The target is crossover junction endodeoxyribonuclease RuvC.

Target sequence: MIFLGLDPGLGTTGWGAITVEGNRLSHIANGQIRTDPSMALARRLALLHDALAAVIASHQPEMAAVEEVLGNSNAQSTLKLGQARGIALFSLAEAGLSVGEYHPNVVKKAVVGTGSADKKQVQAMVSRLLPGVKLAGPDAADALAVAITHAHHHASARGYARRVRAS

Starting minibinder sequence: MKVKFYRRDGGYFIDYINKNNVEIDIIVPGIKNLEELREVFYEKYAPGETYEEEFEEELSEEDQ

Backbone model:
Amino acid sequence: MIFLGLDPGLGTTGWGAITVEGNRLSHIANGQIRTDPSMALARRLALLHDALAAVIASHQPEMAAVEEVLGNSNAQSTLKLGQARGIALFSLAEAGLSVGEYHPNVVKKAVVGTGSADKKQVQAMVSRLLPGVKLAGPDAADALAVAITHAHHHASARGYARRVRAS
Amino acid sequence: MKVKFYRRDGGYFIDYINKNNVEIDIIVPGIKNLEELREVFYEKYAPGETYEEEFEEELSEEDQ
């Protein structure tokens, strides 16, 4: 069963695809998508969608997930993350996929075993769970962590995550 | 439209810029050489397209 995880961002969007057979995780591919920051926002969002649609078509995932965006004091940064995340959600839904959404602490707990893990611990555990994996960059690593989290929750729940189980 | 196929630290990487100037990096496991990587690129990621190709054959740190 093929799982696609996304880590949306207007500057860089990470994606990662894995296959799950029983308890075995295997890496299919990972990558990063960057749009030209000098383009108008609407064009960047359209091009991000086009690139995500191509990734989805290339890998034909059965399950997909995105990490939740946590607001911060920088309103412009939060708005840009929301815009990119909206495109990620739209791209998955347009492809007919139900979408799992996970709080960052849930992702950390699923991958490392503690919700307080730092980024280095998450990346190290992604590499252990996918032996020999090479990463396009940090956003691709985070996207793989989201895919792994969804795979764990799907084994427990059938199809997409239930927040009740995470709390 | 430009694409670079290269091997680094035992991994096989595709870095390309499509017709819309979107920059995309891809890592594909289970590849044995750069020609196989090129075939995967045109089969999965760029069907029917033509790119200006660059190949980088770089020795790994283990080979140095």

All structures described here, and all gains, losses and ties in binding, are computed estimates rather than measurements.

Trial 1. Is predicted binding tighter, looser or the same with the binder replacement E23→L?

Result: About the same. Position 23, on the binder's third strand, keeps its backbone hydrogen bond with target R34. Leucine also rests against that arginine, to no evident benefit, so the starting sequence remains the working design.

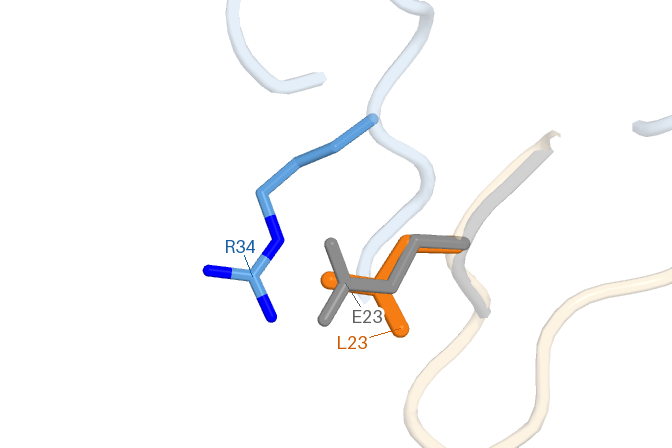
E23→L beside target R34, with the old side chain gray, the new one orange and the target residue blue. The close-ups each come from a single predicted structure, whose polar contacts are dashed; some don't hold up in repeat predictions, and the text doesn't count them.

Trial 2. In which direction does I27→F shift predicted affinity?

Result: Upward. On the same strand, isoleucine lies against target N30, K134, L135 and A136. Phenylalanine keeps the backbone bond to N30 but contacts target H27, V133 and K134. Binder F13 and K44 also gain packing on target K134 and S58, respectively. The ring may fit this surface better, and F27 enters the working design.

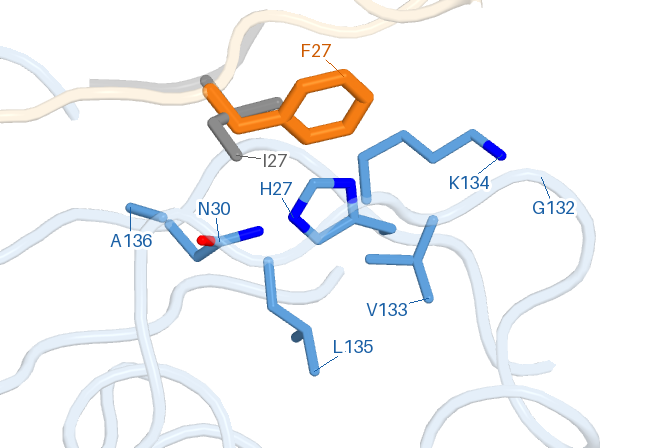
I27→F among target H27, N30, V133, K134, L135 and A136.

Trial 3. With P29→S, is the binder expected to hold the target more firmly?

Result: Yes, far more firmly. Proline in this binder loop merely leans on target H27 and I28. Serine hydrogen-bonds to the side chain and backbone of H27 and pairs its own backbone with that of I28. Its amide hydrogen, which proline lacks, probably helps extend the strand pairing. S29 is carried forward.

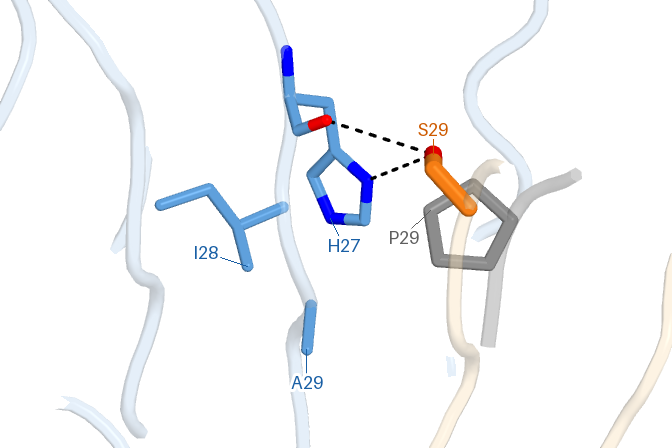
P29→S beside target H27, I28 and A29.

Trial 4. What impact does F27→Y have on computed binding strength?

Result: Essentially none. Tyrosine reproduces the contacts with target H27, V133 and K134 and the backbone bond to N30, while its hydroxyl gains no target partner. F27 stays.

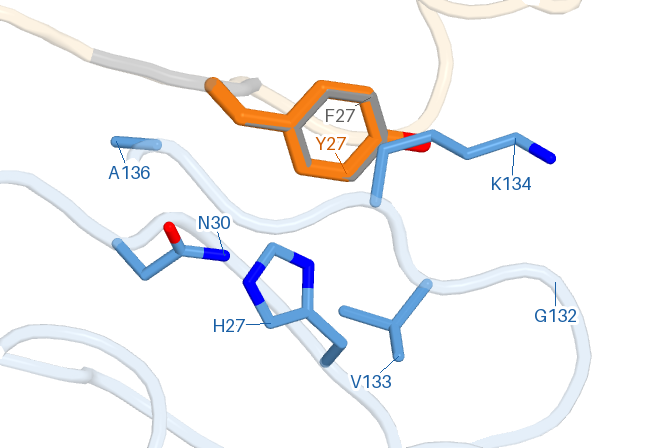
F27→Y among target H27, N30, V133 and K134.

Trial 5. True or false: N21→D strengthens predicted binding.

Result: False; it is essentially unchanged. At the start of the third strand, asparagine only grazes target D36 and M39, and aspartate grazes M39 alone. The contact may be too slight for the charge to matter. N21 stays.

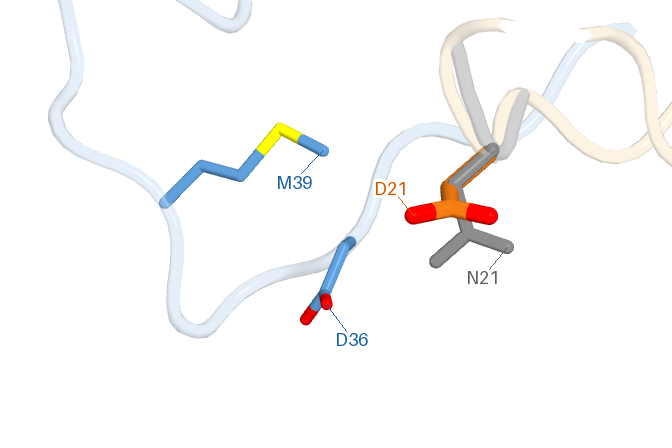
N21→D near target D36 and M39.

Trial 6. Does modelled binding survive F27→Q intact?

Result: Yes, at about the same strength. Glutamine gives up packing against target H27 and V133, but still touches K134 and adds a hydrogen bond to its backbone. Binder S29 trades its bond to the target H27 backbone for packing on that residue. These exchanges plausibly cancel, and the working design keeps F27.

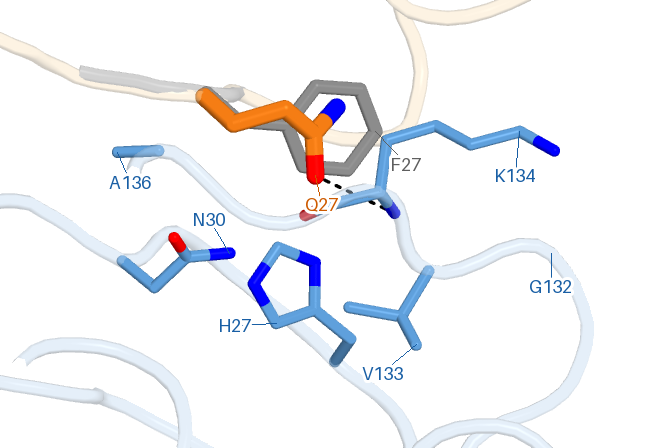
F27→Q among target H27, N30, V133 and K134.

Trial 7. What is the verdict on E23→N + Y45→Q: tighter, looser or similar predicted binding?

Result: Far looser. In the working design, E23 now has packing and a salt bridge with target R34. Y45, on the binder's first helix, sits against target W15, S58 and H59 and hydrogen-bonds to H59. The variant cannot be placed reliably on the target, so its contacts offer no explanation. Losing the tyrosine ring is a plausible cause, but neither replacement is tested alone. Both are dropped.

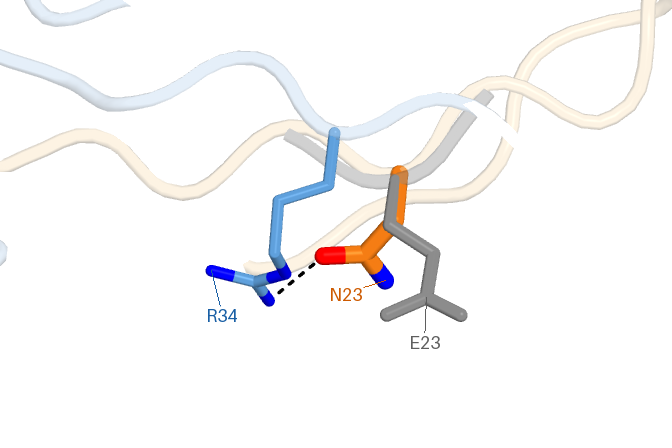
E23→N beside target R34.

Trial 8. Which way does E23→K + I24→F move computed affinity?

Result: Upward. Lysine loses the salt bridge to target R34 but retains the backbone bond and packing. Next along the strand, isoleucine only brushes target Q32 and I33, whereas phenylalanine settles against I33 and A51. Binder N20 and N21 gain hydrogen bonds to target R43 and D36, respectively. Covering a hydrophobic patch may drive the gain, though the credit belongs to the pair. Both join the working design.

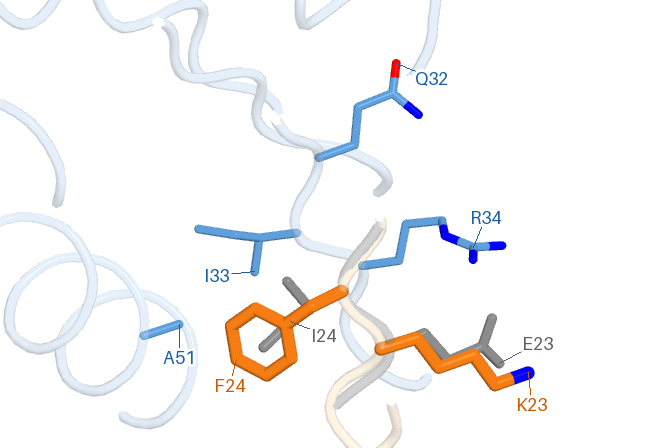
E23→K + I24→F with target Q32, I33, R34 and A51.

Trial 9. Would F27→W give the binder a firmer predicted hold?

Result: No, a weaker one. Tryptophan meets the same target residues as phenylalanine, while binder S29 shifts its packing from target H27 to I28. The larger ring may disturb the neighboring loop, but the contacts do not clearly explain the loss. F27 stays.

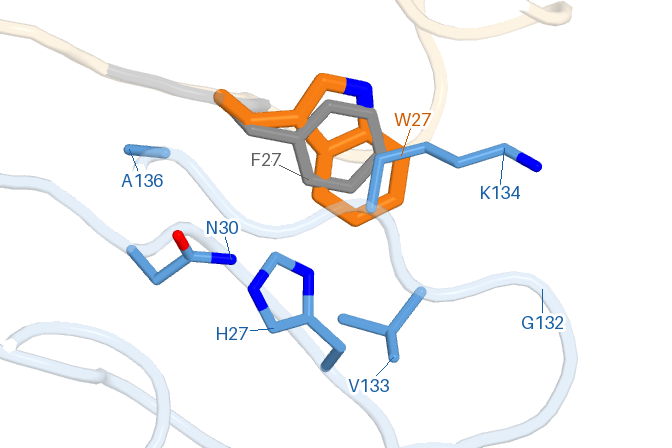
F27→W among target H27, N30, V133 and K134.

Trial 10. How does V22→M + Y45→L affect modelled binding strength?

Result: It decreases sharply. On the strand, methionine touches target L47 as valine does. On the helix, leucine sustains none of tyrosine's contacts with target W15, S58 and H59, and binder K44 loses its hydrogen bonds to S58. Binder K23 also comes near the like charge of target R34. Loss of the helix contacts seems the likeliest cause, though it is not isolated. Neither replacement is kept.

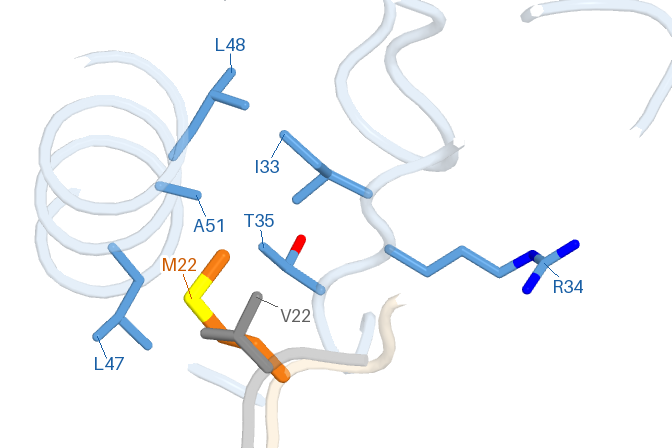
V22→M near target I33, L47, L48 and A51.

Trial 11. True or false: D25→Q improves predicted binding.

Result: False; it stays about level. This strand position keeps its backbone bond with target Q32 and swaps a salt bridge to target R34 for a further hydrogen bond to Q32. Binder K23 stops packing against R34. The salt bridge appears dispensable, but with no gain, D25 remains.

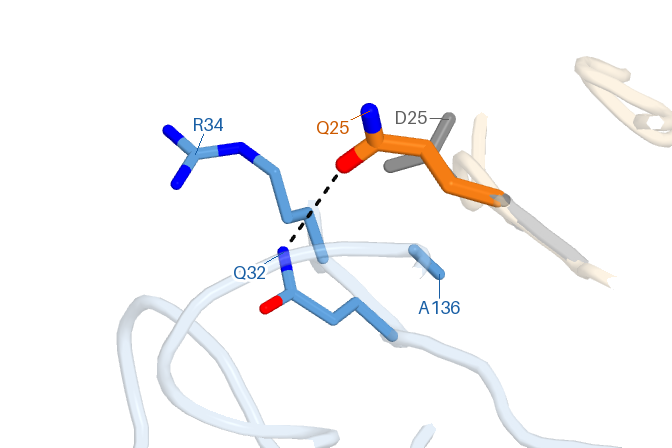
D25→Q with target Q32, R34 and A136.

Trial 12. Does computed binding come through I26→K + F27→L intact?

Result: No, it weakens greatly. In the working design, I26 rests on target W15, and F27 on target H27, V133 and K134. No trustworthy bound arrangement emerges for the variant. Putting a charge in place of a hydrophobic contact could be costly, but its effect cannot be separated from leucine's. The pair is discarded.

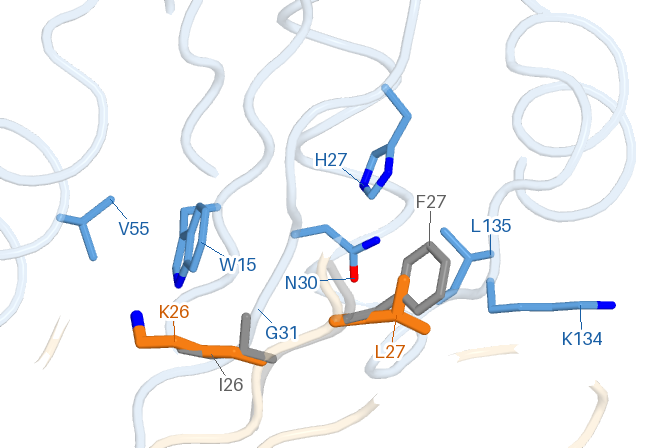
I26→K + F27→L near target W15, H27, N30 and K134.

Trial 13. Does D25→A leave predicted binding tighter, looser or the same?

Result: About the same. Alanine preserves the backbone bond with target Q32, while the salt bridge to target R34 and binder K23's packing on R34 disappear. Together with the glutamine variant, this suggests that position 25 contributes mainly through its backbone. D25 stays.

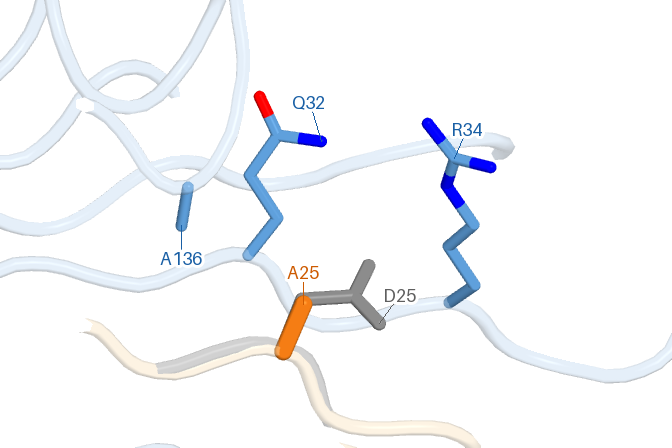
D25→A with target Q32, R34 and A136.

Trial 14. In which direction, if any, does N21→Y + F24→G shift expected affinity?

Result: Downward. Tyrosine loses asparagine's hydrogen bond to target D36 and only skims the surface. Glycine gives up the ring's contacts with target I33 and A51 and may make the strand more flexible. Either replacement could be responsible, and neither is kept.

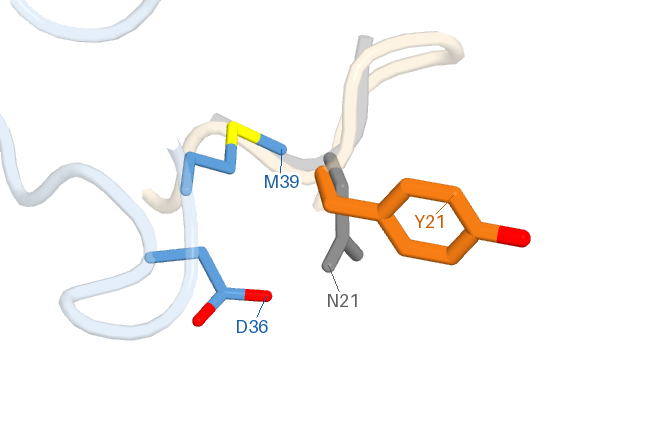
N21→Y near target D36 and M39.

Trial 15. With N20→Y, is the binder predicted to grip more firmly?

Result: No, about as firmly as before. This loop position loses its hydrogen bond to target R43 but still lies against target L47, suggesting that the bond is not essential. N20 stays.

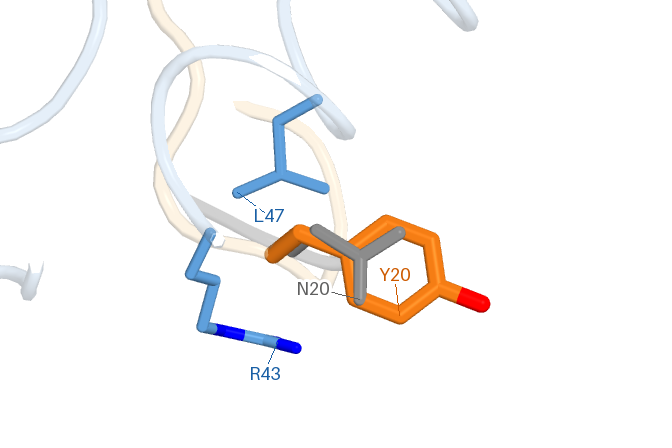
N20→Y beside target R43 and L47.

Trial 16. What does V22→L + S29→Y do to computed binding strength?

Result: It decreases. Leucine maintains the contact with target L47. Tyrosine keeps the backbone bond to target I28 and touches H27, I28 and G132, but loses serine's hydrogen bond to H27. Binder Y45 also slips off target S58. These losses may outweigh the added contacts, though the effects of the two replacements cannot be separated. Neither is kept.

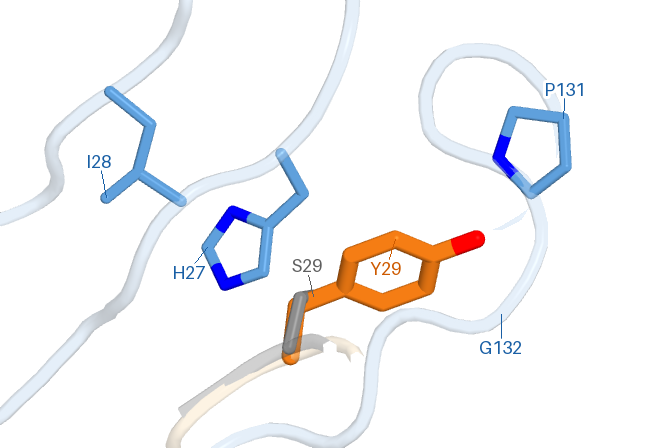
S29→Y near target H27, I28, P131 and G132.

The best design overall carries E23→K + I24→F + I27→F + P29→S and is predicted to bind far better than the start, with a confidently modelled interface.

Final sequence: MKVKFYRRDGGYFIDYINKNNVKFDIFVSGIKNLEELREVFYEKYAPGETYEEEFEEELSEEDQ

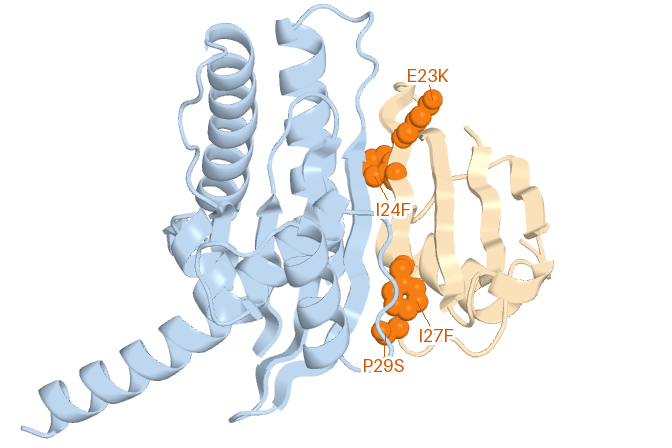
The whole final complex, with the target pale blue, the binder pale orange and side chains that differ from the start as orange spheres.

The predictions favor a binder whose positions 23, 25, 27 and 29 pair backbone to backbone with target R34, Q32, N30 and I28. At 29 they favor serine, which is small and can hydrogen-bond to target H27. At 27, phenylalanine, tyrosine and glutamine do about equally well, while isoleucine and tryptophan fall short of phenylalanine. Binder positions 20, 21, 23 and 25 tolerate the single replacements tried, and salt bridges to target R34 appear optional.

On the less direct evidence of paired replacements, the predictions also favor a large hydrophobic side chain at 24 against target I33 and A51, a hydrophobic one at 26 against target W15, and tyrosine at 45 against target W15, S58 and H59. They argue against proline at 29 and, more tentatively, against tyrosine at 29, glycine at 24, lysine at 26, and glutamine or leucine at 45.